Biochemist: The target is a DUF6265 domain-containing protein from an Ignavibacteria bacterium: MAEIIIILAKLLGVWEGIQGSGIYHEEWRRLSNNLLEGRAYMVKKGEIINPENLKIVIEDDEVYYVADVSHNEAPVRFRMTSFSETILVFENPSHDFPQKITYDLAEEGWLKAVIEAEREGKIRKVEFRLKKTD

The starting nanobody is: QVQLQESGGGLVQAGGSLRLSCAASGSFMPILEDGWYRQAPGKQRELLASIFSDDDTDYADSVKDRFTISRDNAKNTVYLQINSLKPEDTAVYYCNSLQFYFITSGKQYWGQGTQVTVSS

Predicted structure:
Amino acid sequence: MAEIIIILAKLLGVWEGIQGSGIYHEEWRRLSNNLLEGRAYMVKKGEIINPENLKIVIEDDEVYYVADVSHNEAPVRFRMTSFSETILVFENPSHDFPQKITYDLAEEGWLKAVIEAEREGKIRKVEFRLKKTD
Amino acid sequence: QVQLQESGGGLVQAGGSLRLSCAASGSFMPILEDGWYRQAPGKQRELLASIFSDDDTDYADSVKDRFTISRDNAKNTVYLQINSLKPEDTAVYYCNSLQFYFITSGKQYWGQGTQVTVSS
């Protein structure tokens, strides 16, 4: 439990990176020892596109990544399946894409995020490389 | 939201060719993968071709010598060139786009389908 709180502290802050023709933004802040609140969005041609509210919650010895992907859909929950000092892995096998989210915080000032799923018998991955900003 | 519209289907004689188009409209997010599928009556839908965000392509073995997927990003359109058509290629052809809004929210969009009928 305390180890999870420490690794989650590395995620705190504001992160951004080029993704396709836009800039992806992800922000995390701690509301309590059991709750991080996040926000994700794209900026394209000066406009914010599809902001999403995120949470990381600790419930009964489990950790969940929770995404509210639209006001017309139920939130999507990904259970933490593994972690290290610098790596967080969240999974939801029932989701169409992604089924797995990996955050890699090993490089100072960088957040590498990999999302992936099995599609038609093959693993498909997308990588986000985000730099910490102030 | 994203809407996909297929076109280019129709009746064609065996040995003929068609070019299917899939035009995307609505809010456009980074594309993870676009694909073409088909479904014949009483059969499961099968994946024919995929084109990925890096323009890599993949094909089902049954069609790889006859079908070609391509994309025009300026027109938000994906194409499937289908050559050397056989009666067994008769099916409804669907396009699919996997797009993401955020790291956690890839979403698949399906077109309504276009009928391809190959006669002897």

How does it sit?

Structural biologist: All structures and effects here are predictions, with no binding measurements behind them. Numbering runs sequentially along each chain. The binder's CDR3 lays Phe102, Ile103 and Thr104 against a largely hydrophobic target surface that includes Tyr24, Tyr65 and Phe128. Nearby, binder Glu33 and Asp58 form salt bridges with target Arg119 and Lys122, respectively.

Biochemist: What does E33P+L98Y do?

Structural biologist: It is predicted to impair binding, and no reliable pose emerges. Proline cannot keep the CDR1 salt bridge to target Arg119, and tyrosine may crowd the spot where CDR3's leucine touched target Phe97 and Arg119.

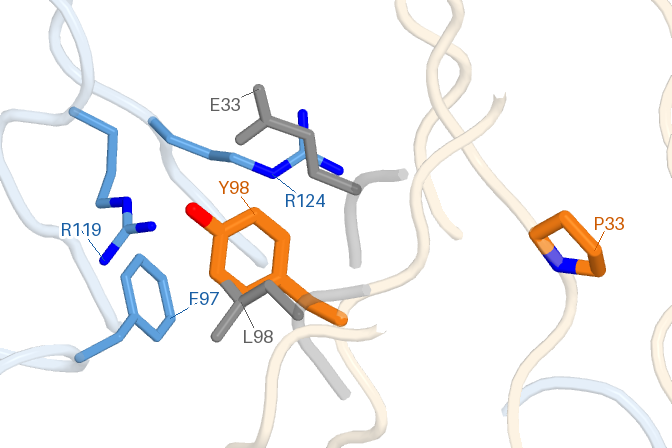
E33P+L98Y near target Phe97, Arg119 and Arg124, with old side chains gray, new ones orange and target residues blue. Dashes in these pictures mark polar contacts in a single prediction; the description keeps to bonds found in a majority of the models.

Biochemist: And F52W+G106S?

Structural biologist: Predicted affinity increases, making this the working design. In CDR2, phenylalanine touched only target Arg124, whereas the broader tryptophan also reaches Phe97 and Arg119. Binder Ser106 keeps glycine's backbone hydrogen bond to target Phe97 and adds one from its hydroxyl. Either could contribute.

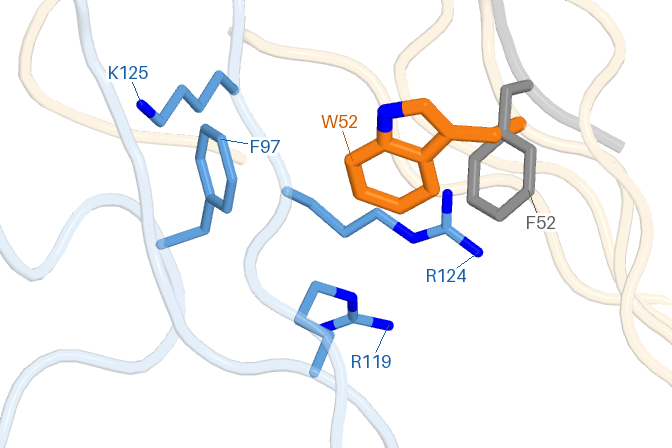
F52W beside target Phe97, Arg119 and Arg124.

Biochemist: What about P30E+Y101W+F102M+S106I?

Structural biologist: Predicted affinity is essentially unchanged, so the working design stands. On the binder, Glu30 loses proline's packing, Trp101 moves from target His71 to Asn50, Met102 covers less than phenylalanine did, and Ile106 trades hydrogen bonds for packing on target Phe97. Gains and losses may cancel.

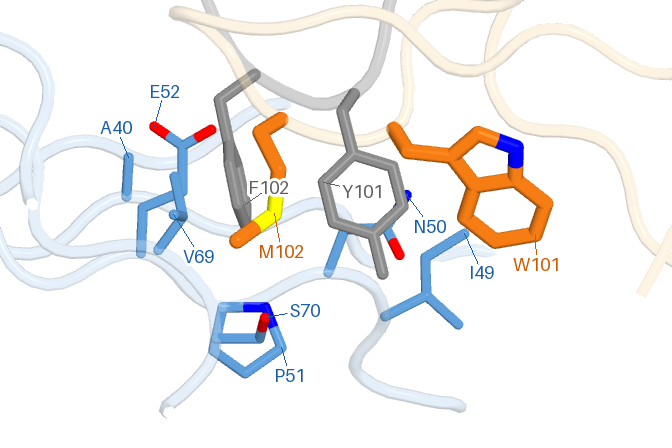
Y101W and F102M near target Asn50, Pro51, Glu52 and Val69.

Biochemist: How does L32M+Y101N fare?

Structural biologist: The modelled interface deteriorates, leaving the pose uncertain. CDR1's leucine rested on target Phe97 and CDR3's tyrosine on target His71. Flexible methionine or small, polar asparagine may fill those places poorly.

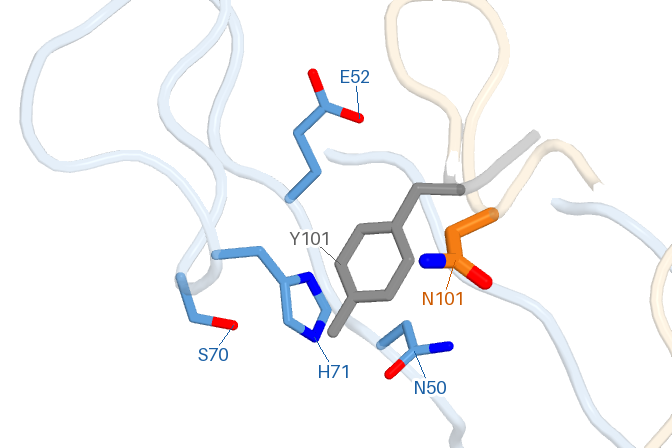
Y101N near target Asn50, Ser70 and His71.

Biochemist: And L98P+T104S in CDR3?

Structural biologist: Predicted affinity decreases, with no dependable pose. Proline may distort the loop where leucine met target Arg119. Serine lacks the methyl group that probably helped threonine nestle against target Tyr65, Ala67, Phe78 and Ile101.

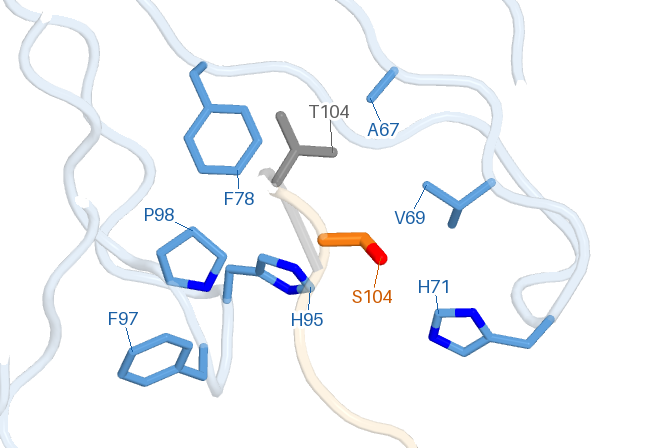
T104S, overlaid on the earlier design's pose, near target Ala67, Phe78 and His95.

Biochemist: What happens with F28L+D58L?

Structural biologist: The modelled interface holds about level, and neither replacement is kept. Binder position 28 retains its backbone hydrogen bond to target Lys44. Binder Leu58 gives up salt bridges to target Lys122 and Arg124 and leans on Glu120, suggesting those bridges are dispensable.

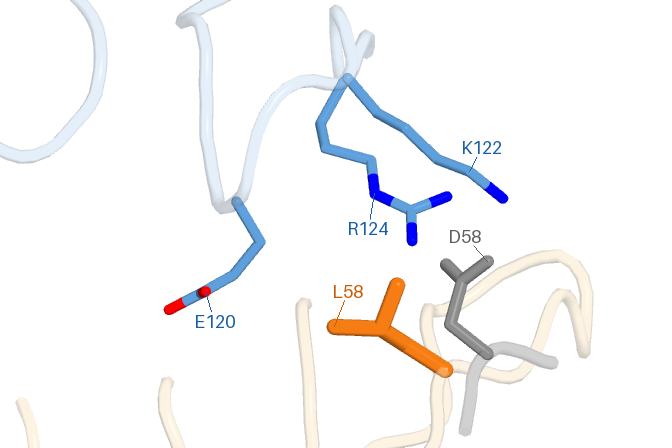
D58L beside target Glu120, Lys122 and Arg124.

Biochemist: And W52R+F100N+F102M+I103T?

Structural biologist: That is predicted to impair binding severely, and the binder finds no convincing placement. Arginine puts a positive charge where tryptophan lay against target Arg119 and Arg124, while CDR3 loses hydrophobic bulk facing target Tyr24, Val126 and Phe128. The blame cannot be apportioned.

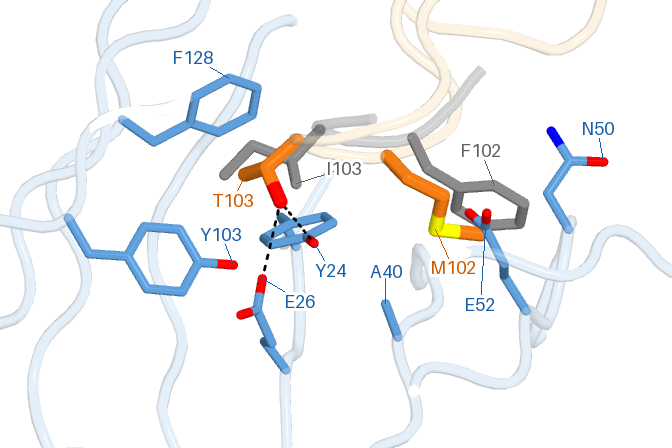
F102M and I103T near target Tyr24, Glu52 and Phe128.

Biochemist: What does E33K+D58N give?

Structural biologist: The modelled interface improves, and both replacements carry forward. The old acids paired with target Arg119, Lys122 and Arg124. Now binder Lys33 forms a salt bridge with target Glu120, and binder Asn58, Ser50 and Trp52 hydrogen-bond to it. That network may outweigh the lysine's closeness to positive Arg119.

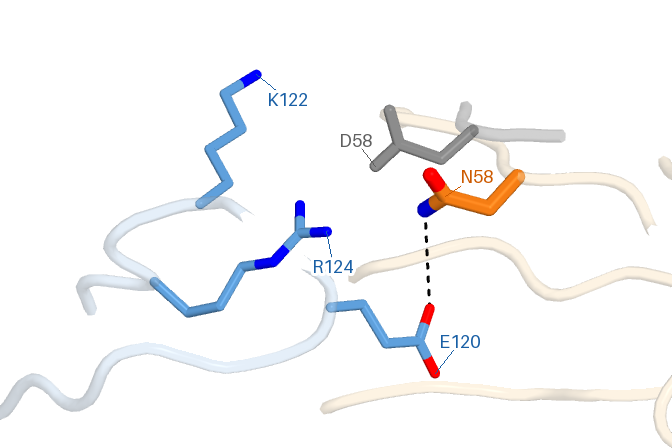
D58N near target Glu120, Lys122 and Arg124.

Biochemist: How about F100L+I103K?

Structural biologist: Predicted affinity increases, so this becomes the working design. Binder Leu100 keeps phenylalanine's contacts and adds target Phe97 and Ile115. Like isoleucine, binder Lys103 packs on target Tyr24, Ile115 and Phe128, but its amine also forms a salt bridge with Glu26 and hydrogen-bonds to target Tyr65 and Tyr103. The pocket seems to suit a greasy stem with a charged tip.

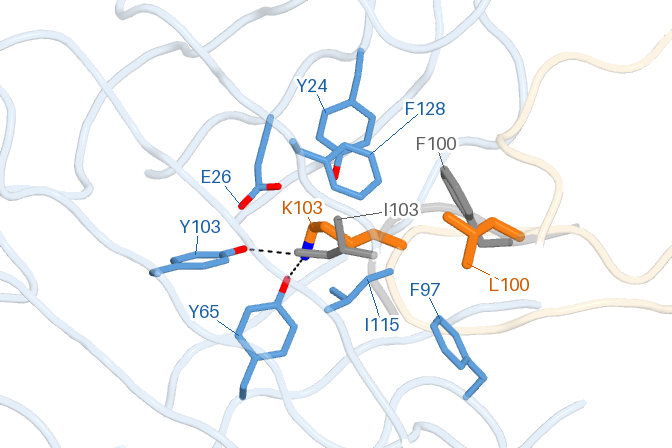
F100L and I103K among target Tyr24, Glu26, Tyr65, Tyr103 and Phe128.

Biochemist: And S27R alone?

Structural biologist: It is predicted to improve binding and is kept. Serine in CDR1 only grazed the target, while arginine makes a backbone hydrogen bond to target Lys44, and CDR3's packing shifts. That bond needs no arginine side chain, so the contacts leave the gain partly unexplained.

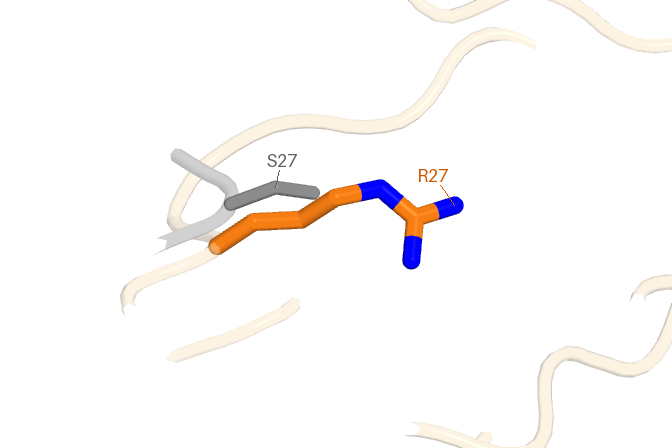
S27R, with no target residue near enough to be drawn.

Biochemist: What follows from M29I+W52Q?

Structural biologist: The modelled interface deteriorates sharply. Binder Ile29 keeps methionine's contact with target Met42 but loses Phe128. Binder Gln52 hydrogen-bonds to target Arg119 and Glu120, yet no longer packs on them as tryptophan did. Polar bonds may be a poor substitute for the broad ring.

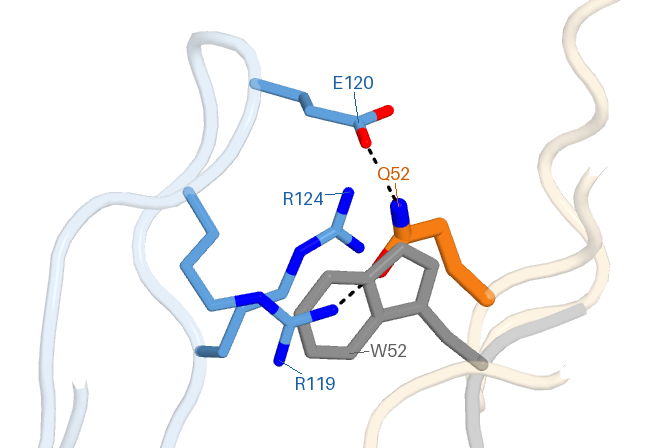
W52Q beside target Arg119, Glu120 and Arg124.

Biochemist: And Y101W+S105E?

Structural biologist: Predicted affinity stays about the same, and the working design remains. Binder Trp101 exchanges tyrosine's contacts with target Val69, Ser70 and His71 for a backbone hydrogen bond to Asn50. Binder Glu105 still touches target Val69 but loses serine's bond to His71. New packing elsewhere may compensate.

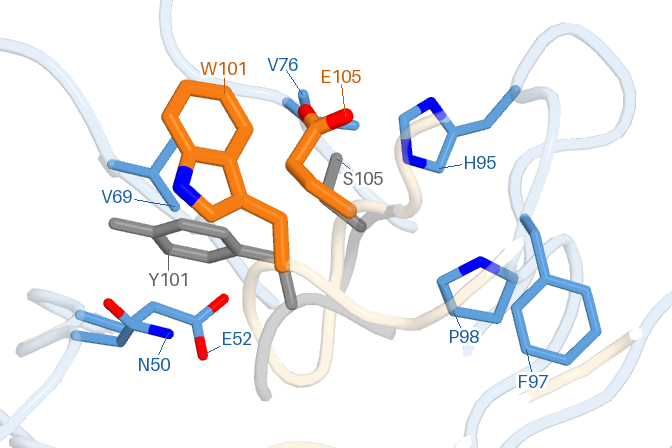
Y101W and S105E near target Asn50, Val69 and His95.

Biochemist: What about M29Y+W52E?

Structural biologist: Predicted affinity decreases. Binder Tyr29 adds target Tyr24 to methionine's contacts, and binder Glu52 forms salt bridges with target Arg119 and Arg124. However, tryptophan's packing on Arg119 and Glu120 disappears, as do the bonds from binder Lys33 and Asn58 to Glu120. Complementary charge alone seems insufficient.

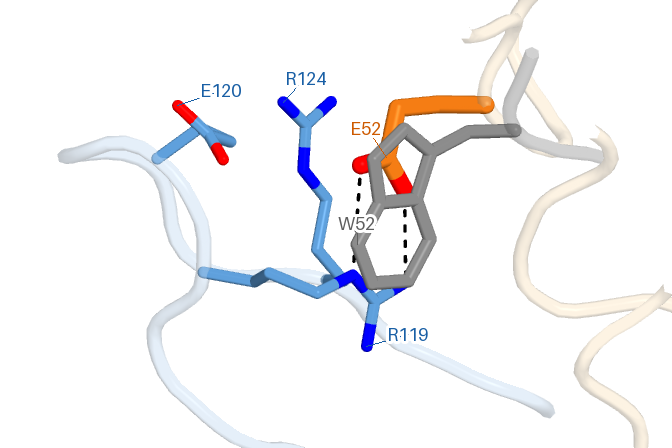
W52E beside target Arg119, Glu120 and Arg124.

Biochemist: How does M29D+F102G do?

Structural biologist: The modelled interface improves, and both are kept. Binder Asp29 swaps packing on target Met42 and Phe128 for a hydrogen bond to Asn50. Binder Gly102 sheds phenylalanine's extensive packing, while neighbouring Tyr101 gains contact with target Asn50 and Pro51. Perhaps the missing ring lets the loop settle differently.

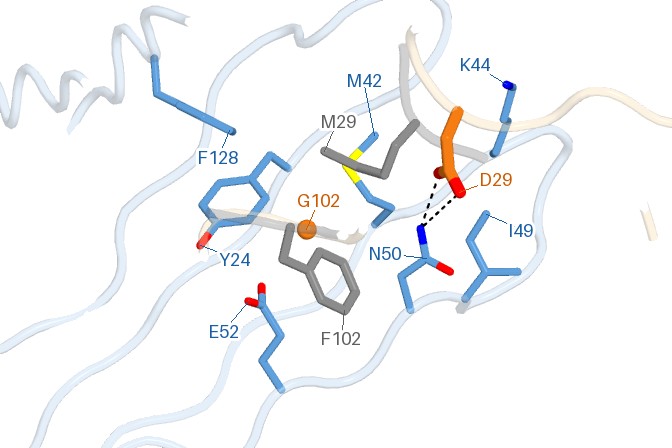
M29D and F102G near target Tyr24, Met42, Asn50 and Phe128.

Biochemist: And D56W+T104F?

Structural biologist: Predicted affinity decreases steeply. In CDR2, tryptophan forfeits aspartate's salt bridges with target Lys122 and Arg124. Binder Phe104 reaches target Leu54, Phe78 and Ile101 but loses threonine's side-chain hydrogen bond to target Glu52. The added packing apparently cannot repay the lost polar partners.

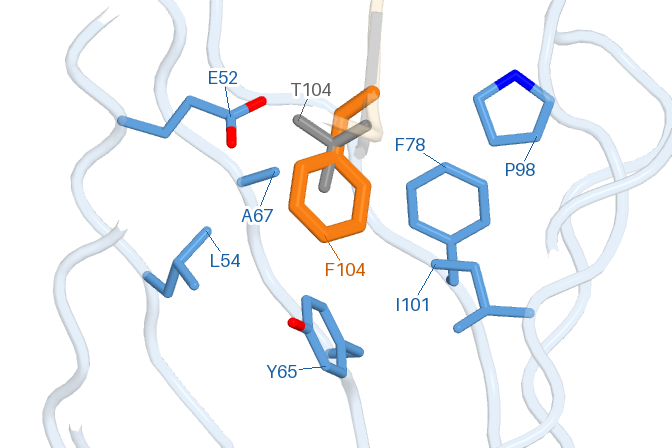
T104F among target Glu52, Leu54, Tyr65, Phe78 and Ile101.

Biochemist: What does F28V+P30D+K33E+S106I do?

Structural biologist: It is predicted to improve binding and is adopted. Binder Val28 drops phenylalanine's contact with target Lys44, but Asp30, replacing a scarcely engaged proline, joins Asp29 in salt-bridging that lysine. Binder position 33 switches from target Glu120 back to Arg119. Binder Ile106 keeps serine's backbone bond to target His71 and adds packing on Asp96 and Phe97. No replacement can be credited alone.

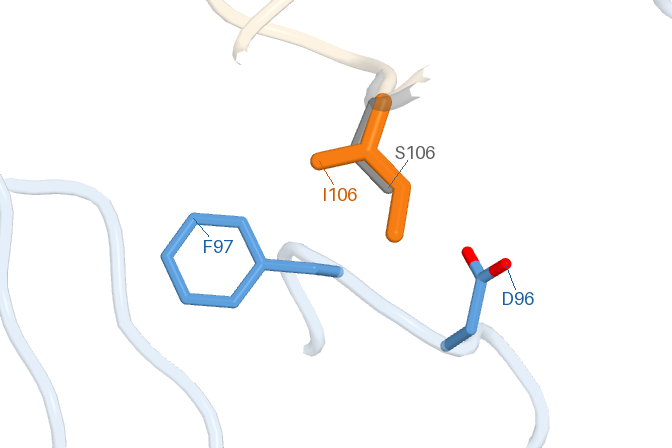
S106I against target Asp96 and Phe97.

Biochemist: Which design is best overall?

Structural biologist: That variant, with a confidently modelled interface and much higher predicted affinity than the start: QVQLQESGGGLVQAGGSLRLSCAASGRVDDILEDGWYRQAPGKQRELLASIWSDDDTNYADSVKDRFTISRDNAKNTVYLQINSLKPEDTAVYYCNSLQLYGKTSIKQYWGQGTQVTVSS

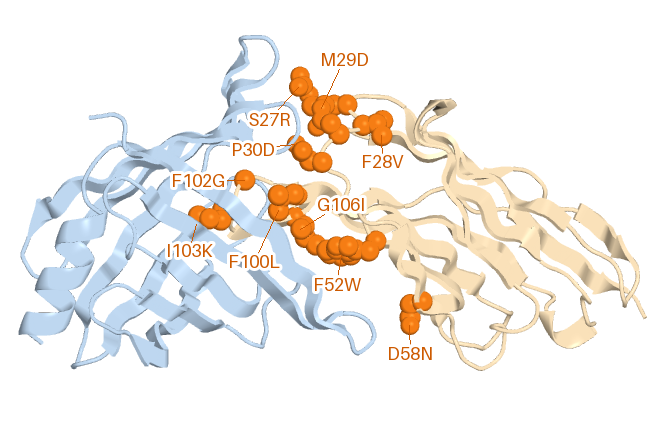
The final complex, with the target pale blue, the binder pale orange and side chains that differ from the start as orange spheres.

Biochemist: So what does this target want from a binder?

Structural biologist: In CDR3, the predictions favor Lys103 reaching target Glu26 through an aromatic pocket, small polar Thr104 bonding to target Glu52, Tyr101 over target Asn50 and Pro51, and Ile106 against target Phe97. Binder position 102 need not be bulky.

In CDR2, they favor Trp52 lying across target Arg119 and Arg124, with acidic Asp56 facing target Lys122 and Arg124. In CDR1, they favor acids at 29 and 30 for target Lys44, and Arg27 for less clear reasons. Position 33 accepts either charge, pairing with target Arg119 or Glu120.

They disfavor polar or charged replacements for binder Trp52, proline at 33 or 98, serine or phenylalanine at 104, and tryptophan at 56. Each came with other replacements, so those cautions remain inferences.